# An antibody Fv against a ketoreductase domain: residue edits across the interface

The target was a ketoreductase (KR) domain-containing protein from Eurotiomycetidae. The binder was an antibody Fv, numbered sequentially along each chain.

Target sequence: MGGTEDGRKSVLITGCSPGGIGNSLAREFHRNGLRVFATARDAKTIEDLASIGVETLSLTVDDEKSVRQCFEDIKGKLGEKGLDYLVNNA

Starting binder, heavy chain (VH) and light chain (VL): VH: QVQLVESGGGVVQPGRSLRLSCAASGFTDSFGFMHWVRQAPGKGLEWVAVILNNGNVKSYIESVKGRFTISRDNSKNTLYLQMNSLRVEDTAVYYCALQDLLRSSNGFNWGQGTLVTVSS VL: DVVMTQSPLSLAVTLGQPASISCRSTQSLLSEFLKFALNWFQQRPGQSPRRLIYKVSNRDSGVPDRFSGSESGTDFTLKISRVEAEDVGLYYCMQDLQVSLTFGQGTKVEIK

Co-folded model of the target and the binder:
């Protein structure tokens, strides 16, 4: 359901691999009505989050190209609303 | 309006325990982080611990890991900090704070603080 | 670990004159992230902190427009255009990029 205008606050969470704090944050934010963009170096490792409806992206936080691409992807999904919160757990 | 009121501070000897409470009122069913932040006399602000509103995520500053436990009783809208094995360097005013993720313009509220003094 | 360094640590200002406080991140790669997470807090004598600015430049509710925030690279600045007697106190930058919070050392603002 991404890409539609909605009233949810948005959050980007890095480092969301299973078993870590980032994964738990993503689940809790999603359950509480935030639009969550969860990331890991390889989004395939967080399919557990995708399966519950969390939007997932690949992101390597120390790679400038990866960071720029991730923000461009998110901007495309959010439009002029922009991202409300960022948790850099990675 | 959100109000946060801390209690449970006092004077204790090193090695003893205290439990701090933070009662929240005016709190809607908002989602966010609740924090403990302390301020030693004449010093700056130091973050101590955080809990998500539901209790599923907790984190602590390294110097208190294994000694302090943050918890929340949602039925009473009350945040707790159990402080065991207290040390002189834990002496500070302890503030609770609410970081409300759903309301950015009103989303960071502080209590008045409660003083903990650890001395022999 | 994001380290936030404030300068000056103490500032004496004449009433009605401007004041400027800097907060610098030591990790330049995080500057784009800090745009979402750089806050300024005021703590008046004997009071608890209150937020003035969030996301670098947005004033919190009820904060006078003489307070403004800006950034340049890894440097973030709080400005008070005309210092008033009620502006005496401690000022902190804070980043909330992680679930933990990181405060700068604080800047004491006094009237001289």

Structures and outcomes alike were computed, not measured.

The modelled site joined two target helices to a strand. The heavy chain lay over the first helix, where Leu25 and Phe29 offered greasy surface and Glu28 a negative charge. Its Phe31, Phe33, Leu52 and Val57 packed there, Asn54 and Asn56 hydrogen-bonded to Glu28, and Leu101 reached Phe29 and Tyr85. The light chain covered the second helix and the strand: its Phe33 and Phe36 sat among target Val67, Phe71 and Leu86, while Leu97 and Gln98 hydrogen-bonded to target Asn88. Each variant below was built on the best design so far, the incumbent.

## The heavy chain over Glu28 and Phe29

The first variant combined four edits: heavy phenylalanine 31 to tyrosine, leucine 52 to methionine and serine 104 to asparagine, with light phenylalanine 36 to leucine. Heavy Phe31 had packed on target Glu28, Phe29, Asn32 and Leu34, heavy Leu52 on Glu28 and Phe29, and light Phe36 on Phe71, Leu83 and Leu86; heavy Ser104 lay only near Lys9. Predicted binding was greatly diminished by the set, and the starting design remained the incumbent. Heavy Tyr31 gained a hydrogen bond to Asn32 but lost Leu34, and light Leu36 kept only Leu83. The smaller, non-aromatic side chain at light 36 may have cost greasy contact, though the four edits cannot be separated.

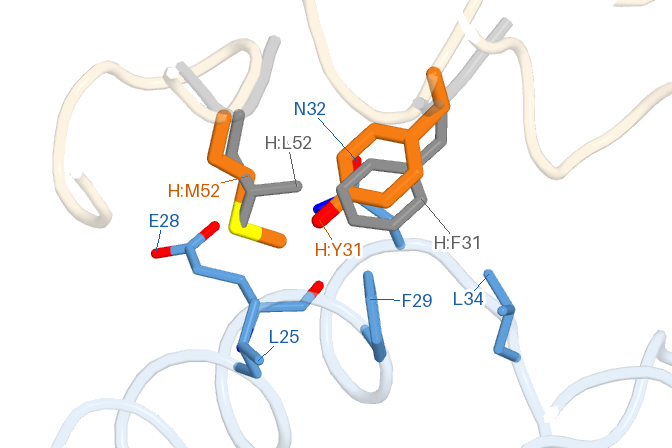
Close-up of heavy phenylalanine 31 to tyrosine and leucine 52 to methionine, with the old side chains gray, the new ones orange and target Leu25, Glu28, Phe29, Asn32 and Leu34 blue. Throughout, dashed lines are the polar contacts of just the one model drawn; the discussion ignores those that don't recur across predictions.

The next variant carried one edit, heavy leucine 52 to tyrosine, at the residue packed on target Glu28 and Phe29. With it, the binder was expected to bind less tightly, and the incumbent stood. Heavy Tyr52 kept both contacts and added Leu25, but heavy Asn56 lost its hydrogen bond to Glu28. The bulkier ring probably disturbed its neighbor.

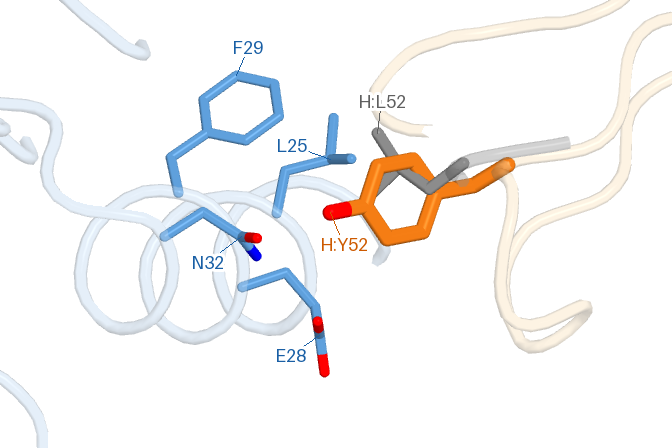
Close-up of heavy leucine 52 to tyrosine, with target Leu25, Glu28, Phe29 and Asn32.

Heavy leucine 52 to phenylalanine tested the same position, again from leucine on Glu28 and Phe29. Modelled binding to the target was impaired, and the incumbent was unchanged. Phe52 also reached Leu25, while heavy Leu102 lost Leu34 and light Val99 lost Leu25. As with tyrosine, a larger ring made more local contact without a predicted gain, which suggests that its bulk was poorly accommodated.

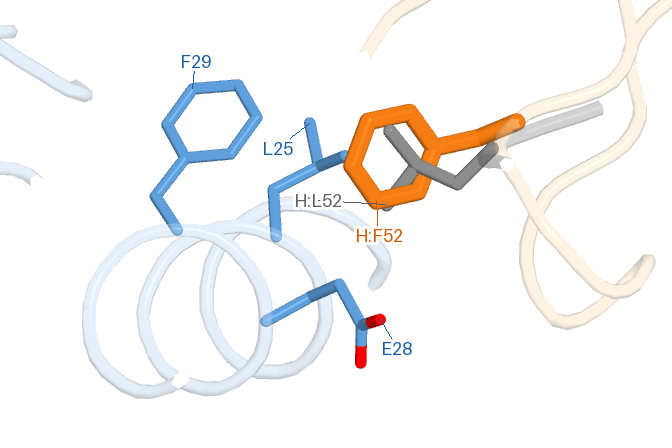
Close-up of heavy leucine 52 to phenylalanine, with target Leu25, Glu28 and Phe29.

## Light-chain residue 30 and heavy-chain residue 101

Here light leucine 30 to serine was examined, in the first light-chain loop, where leucine had lain near target Asn88 without firm contact. Predicted binding was enhanced by it, and this variant became the incumbent. Ser30 rested on Val67, and the neighboring light Leu97 packed on Leu86. A small polar side chain plausibly suited this partly polar spot better than an underused greasy one.

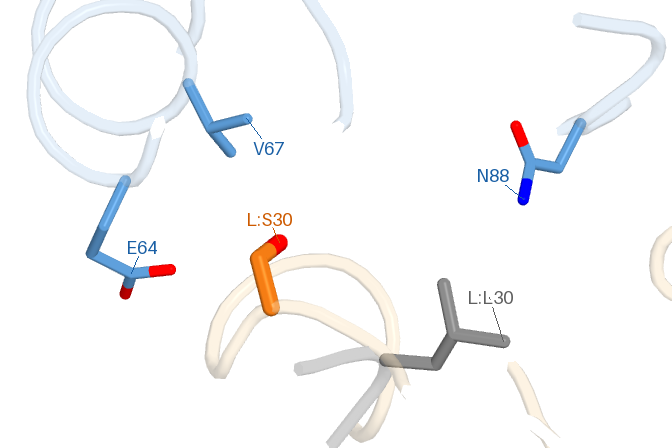
Close-up of light leucine 30 to serine, with target Glu64, Val67 and Asn88.

The following variant changed heavy leucine 101 to tryptophan, in the third heavy-chain loop, where leucine packed on target Phe29 and Tyr85. The binder was predicted to bind about as before, and the incumbent was retained. Trp101 kept both contacts and added Val87, while its backbone hydrogen-bonded to Tyr85. The pocket apparently tolerated a large aromatic there, but the extra contact brought no clear predicted benefit.

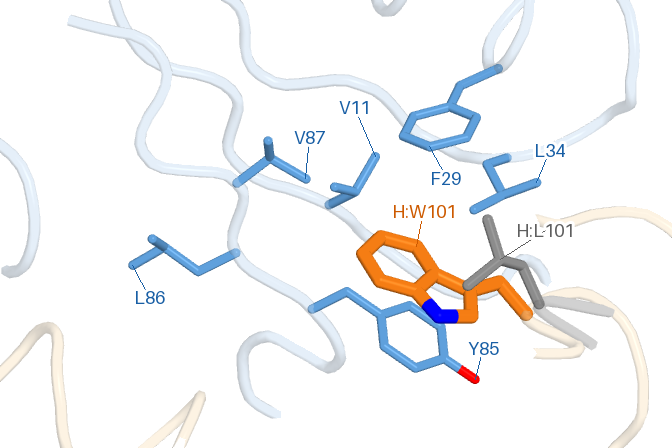
Close-up of heavy leucine 101 to tryptophan, with target Val11, Phe29, Leu34, Tyr85, Leu86 and Val87.

## Heavy-chain residues 54 and 57 and the first light-chain loop

Two edits came together next: heavy valine 57 to methionine and light glutamate 32 to methionine. Heavy Val57 had packed on target Leu25, and light Glu32 on Val67 and Phe71. With this pair, the binder was expected to bind less tightly, and the incumbent was kept. Both methionines held the old contacts, but light Lys55 lost its hydrogen bond to the backbone of Asp84 and light Val99 lost Leu25. Those losses may have contributed; neither edit can be blamed alone.

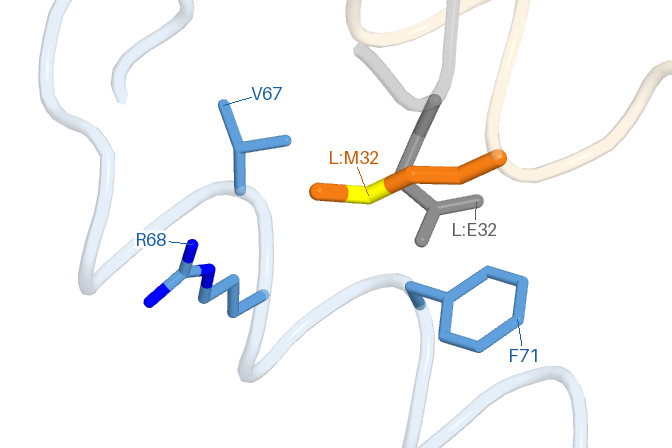
Close-up of light glutamate 32 to methionine, with target Val67, Arg68 and Phe71.

The same positions were then given different residues: heavy valine 57 to isoleucine and light glutamate 32 to leucine, from the same starting contacts on Leu25 and on Val67 and Phe71. Computed binding was improved, and the pair was carried forward in a new incumbent. Heavy Ile57 now touched Ile21 and Ser24 as well as Leu25, and light Leu32 added Arg68. Light Ser30 also hydrogen-bonded to Glu64. The branched aliphatic side chains probably filled greasy surface better, although the pair was not split.

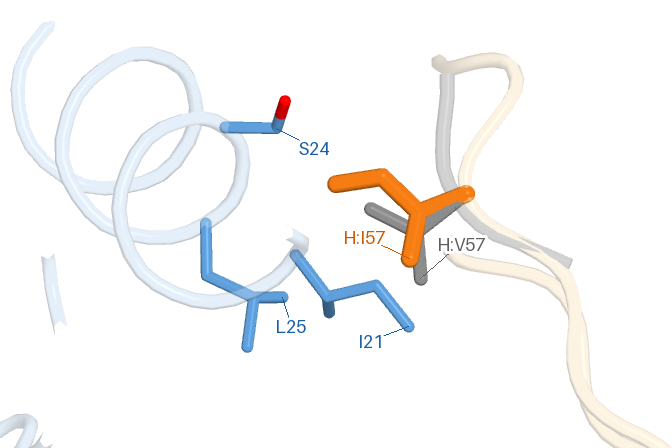
Close-up of heavy valine 57 to isoleucine, with target Ile21, Ser24 and Leu25.

Heavy asparagine 54 to aspartate was next paired with light serine 30 to leucine. Heavy Asn54 had lain close to target Glu28, and light Ser30 had hydrogen-bonded to Glu64 and packed on Val67. Predicted binding was impaired by a wide margin, leaving the incumbent in place. Heavy Asp54 sat near Glu28, two negative charges together, and light Leu30 gave up the Glu64 hydrogen bond for packing on Asn88. Charge repulsion and the lost polar contact are both plausible causes, and the variant does not rank them.

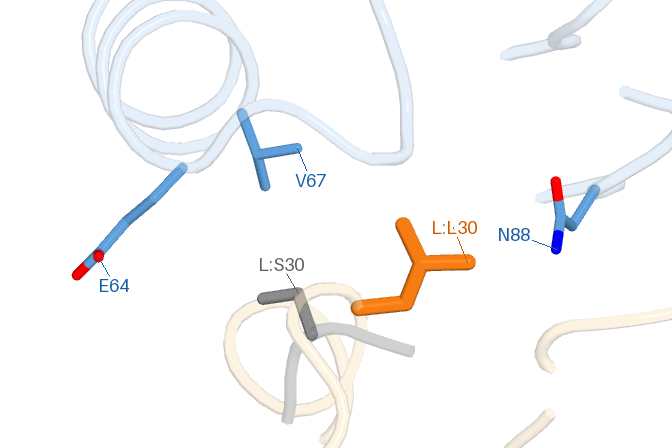
Close-up of light serine 30 to leucine, with target Glu64, Val67 and Asn88.

Heavy asparagine 54 to aspartate returned, now with light leucine 29 to proline. Heavy Asn54 was again near Glu28, and light Leu29 lay loosely by Asn88. Predicted binding was essentially unaffected, and the incumbent stayed. This time heavy Asp54 had no lasting target contact, while light Pro29 packed on Asp62 and Glu64. Light Ser30 lost its hydrogen bond to Glu64, and light Lys55 gained one to the backbone of Leu83. Gains and losses may have offset each other, so aspartate 54 was not shown to be ruinous in itself.

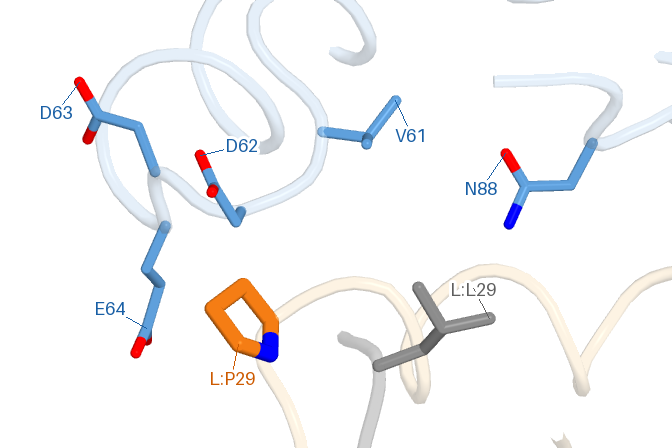
Close-up of light leucine 29 to proline, with target Val61, Asp62, Asp63, Glu64 and Asn88.

## Across Leu25, Phe29 and Tyr85

This variant joined heavy isoleucine 57 to tryptophan with heavy leucine 101 to serine. Heavy Ile57 had covered target Ile21, Ser24 and Leu25, and heavy Leu101 had packed on Phe29 and Tyr85. The binder was now predicted to bind the target far less readily, and the incumbent was not replaced. Trp57 added Glu28 and a hydrogen bond to Ser24, but Ser101 made only loose contact, the pose shifted, and heavy Phe33 lost Phe29. Serine's small polar side chain probably left the greasy patch uncovered, though tryptophan 57 may share the cause.

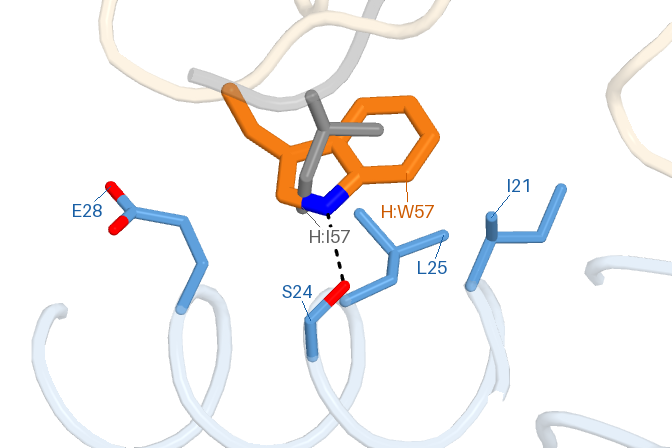
Close-up of heavy isoleucine 57 to tryptophan, with target Ile21, Ser24, Leu25 and Glu28.

Light valine 99 to isoleucine was examined alone, at a residue that packed on target Leu25. With it, the binder was expected to bind about as tightly, and the incumbent was retained. Ile99 lay loosely near Leu25 and Val87. The two side chains are similar in shape and greasiness, which fits the small effect.

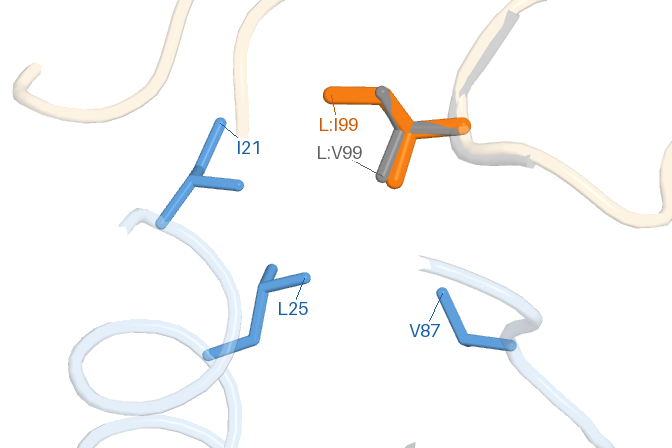
Close-up of light valine 99 to isoleucine, with target Ile21, Leu25 and Val87.

Four edits followed as a set: heavy asparagine 54 to threonine and arginine 103 to serine, with light leucine 32 to proline and lysine 35 to serine. Heavy Asn54 was near Glu28, the backbone of heavy Arg103 hydrogen-bonded to Tyr85, light Leu32 packed on Val67, Arg68 and Phe71, and light Lys35 had no firm target contact. Predicted binding was diminished, and the incumbent held. Light Pro32 kept only Phe71, and light Ser30 lost Glu64, although heavy Asn106 gained hydrogen bonds to Lys9 and Tyr85. Lost greasy contact at light 32 is a likely contributor, not an isolated cause.

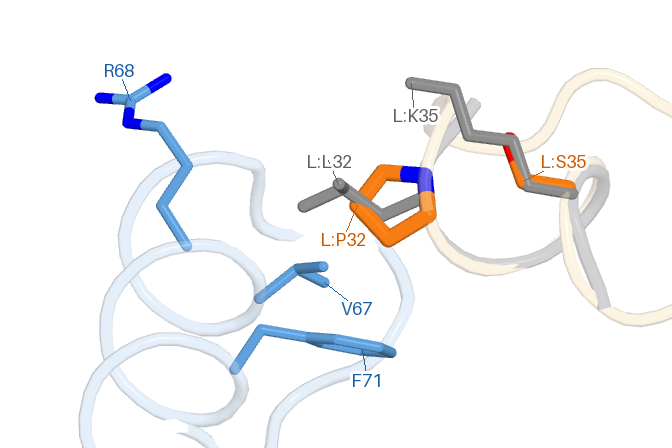
Close-up of light leucine 32 to proline and lysine 35 to serine, with target Val67, Arg68 and Phe71.

## The aromatic pair and the loops around it

Heavy phenylalanine 33 to alanine was combined with heavy serine 104 to asparagine. Heavy Phe33 had packed on target Leu25 and Phe29, and heavy Ser104 had hydrogen-bonded to Lys9. Predicted binding was severely impaired, and the incumbent remained. The model no longer placed the binder reliably, so its new contacts cannot be read. Removing an aromatic ring from greasy surface is a plausible reason, with asparagine 104 an unresolved partner.

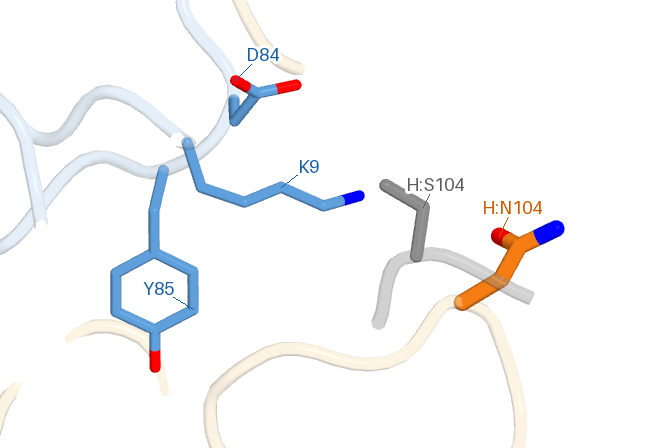
Close-up of heavy serine 104 to asparagine, with target Lys9, Asp84 and Tyr85.

Light valine 56 to alanine altered the second light-chain loop at a residue without firm target contact. The binder was nonetheless predicted to bind far less readily, and the incumbent stood. Ala56 touched nothing on the target either, yet light Phe33 moved onto Leu12, Cys70 and Ile74, and light Ser30 lost Glu64. The contacts show a rearrangement but do not explain why this edit caused it.

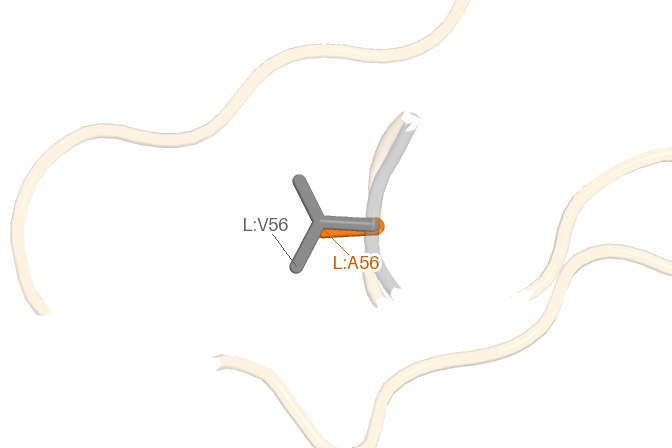
Close-up of light valine 56 to alanine, with the old binder laid onto the new pose and no target residue close enough to be drawn.

Another set of four comprised heavy arginine 103 to leucine and light leucine 29 to proline, lysine 35 to proline and valine 99 to isoleucine. The backbone of heavy Arg103 had hydrogen-bonded to Tyr85, light Leu29 lay near Asn88, light Lys35 touched nothing firmly, and light Val99 packed on Leu25. Binding was predicted to be enhanced by the set, which became the incumbent. The backbones of heavy Leu103 and Leu101 hydrogen-bonded to Lys9, as did heavy Asn106; light Pro29 packed on Asp62, and light Ile99 kept Leu25. The new polar contacts to Lys9 may have helped, but no single edit earns the credit.

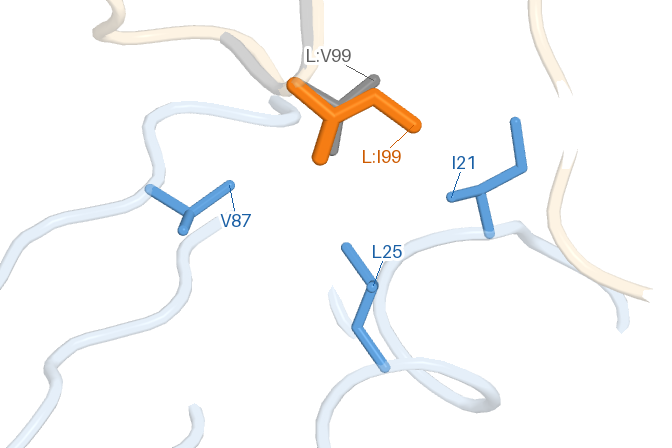
Close-up of light valine 99 to isoleucine, with target Ile21, Leu25 and Val87.

Heavy phenylalanine 31 to aspartate and phenylalanine 33 to tyrosine were then tried together. Phe31 had packed on target Glu28, Phe29 and Asn32, and Phe33 on Leu25 and Phe29. With both edits, the binder was expected to bind much less tightly, and the incumbent was kept. The model gave no dependable placement. Aspartate would put a negative charge where a greasy ring had sat beside Glu28, a likely penalty, but the share due to tyrosine 33 is unknown.

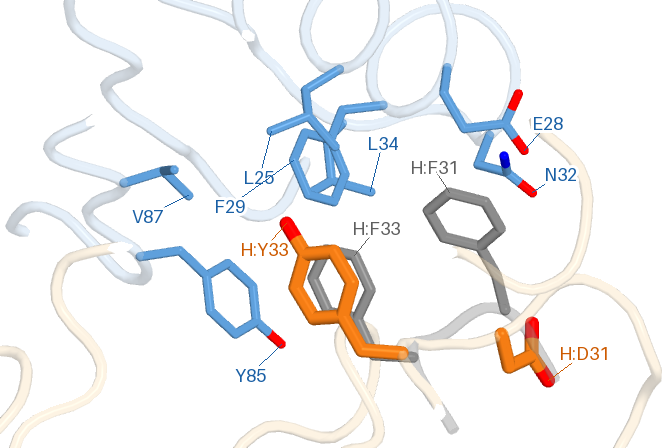
Close-up of heavy phenylalanine 33 to tyrosine and phenylalanine 31 to aspartate, with target Leu25, Glu28, Phe29, Asn32, Leu34, Tyr85 and Val87.

The last variant paired heavy leucine 52 to tryptophan with heavy lysine 58 to tryptophan. Leu52 had packed on target Glu28 and Phe29, and Lys58 lay near Ile21. Predicted binding was greatly diminished, and the incumbent was not displaced. Trp52 kept both contacts and added a hydrogen bond to Glu28, but Trp58 found no firm partner, and heavy Phe31 and Asn54 lost their packing on Glu28. Crowding by the large rings is a reasonable inference, although the two edits were not separated.

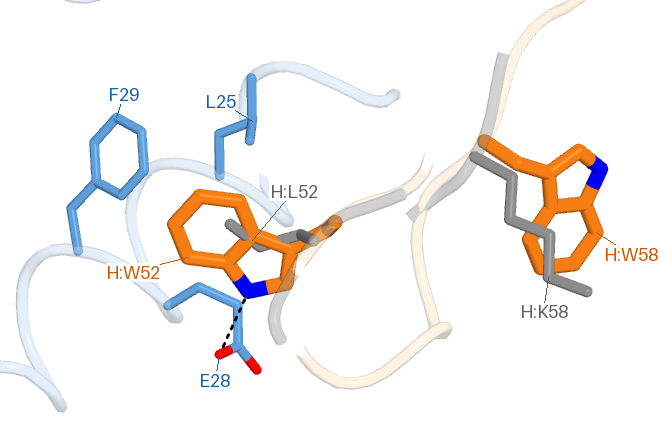
Close-up of heavy leucine 52 to tryptophan and lysine 58 to tryptophan, with target Leu25, Glu28 and Phe29.

## The final design and what this target wants

The best design was therefore the one with heavy Leu103 and light Pro29, Pro35 and Ile99, which also carried heavy Ile57 and light Ser30 and Leu32 from earlier variants. It was predicted to bind far better than the starting design.

Final binder, heavy chain (VH) and light chain (VL): VH: QVQLVESGGGVVQPGRSLRLSCAASGFTDSFGFMHWVRQAPGKGLEWVAVILNNGNIKSYIESVKGRFTISRDNSKNTLYLQMNSLRVEDTAVYYCALQDLLLSSNGFNWGQGTLVTVSS VL: DVVMTQSPLSLAVTLGQPASISCRSTQSPSSLFLPFALNWFQQRPGQSPRRLIYKVSNRDSGVPDRFSGSESGTDFTLKISRVEAEDVGLYYCMQDLQISLTFGQGTKVEIK

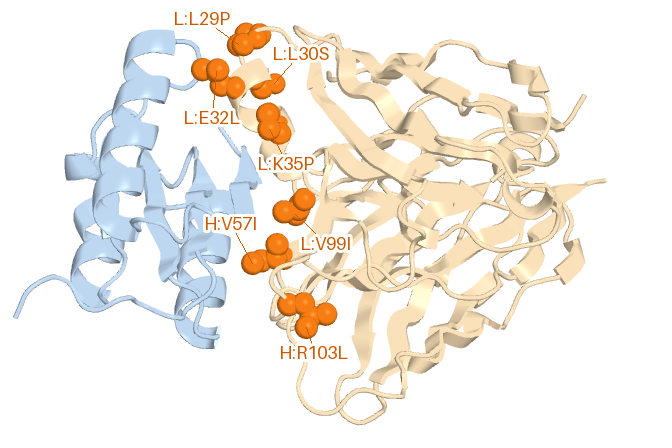
The whole final complex, with the target pale blue, the binder pale orange and the side chains that differ from the start shown as orange spheres.

On the first target helix, the predictions favor greasy side chains of fitted size. Heavy Phe31 and Phe33 cover Leu25, Phe29 and their neighbors; every variant that changed either did far worse, though always with other edits. Leucine is favored at heavy 52: phenylalanine and tyrosine each lowered predicted binding alone, despite wider contact. Heavy 57 favors isoleucine, while methionine and tryptophan appeared only in losing pairs. Near Glu28, added negative charge is a risk, but aspartate at heavy 54 gave mixed results.

Toward Tyr85, heavy 101 accepts leucine or tryptophan, and serine is doubtful. The third heavy-chain loop can also offer polar contacts to Lys9.

On the second helix and strand, light 30 favors small, polar serine, the clearest single improvement. Light 32 favors leucine over methionine or proline, on evidence from combined edits. Light Phe33 and Phe36 supply aromatic packing; the former was never changed, and the latter only within a losing set. Light Leu97 and Gln98 hold Asn88 by hydrogen bonds, also untested. Light 99 takes valine or isoleucine. Light Val56 is best left alone even without target contact. Overall, the predictions favor snug greasy packing and well-placed polar contacts over sheer bulk.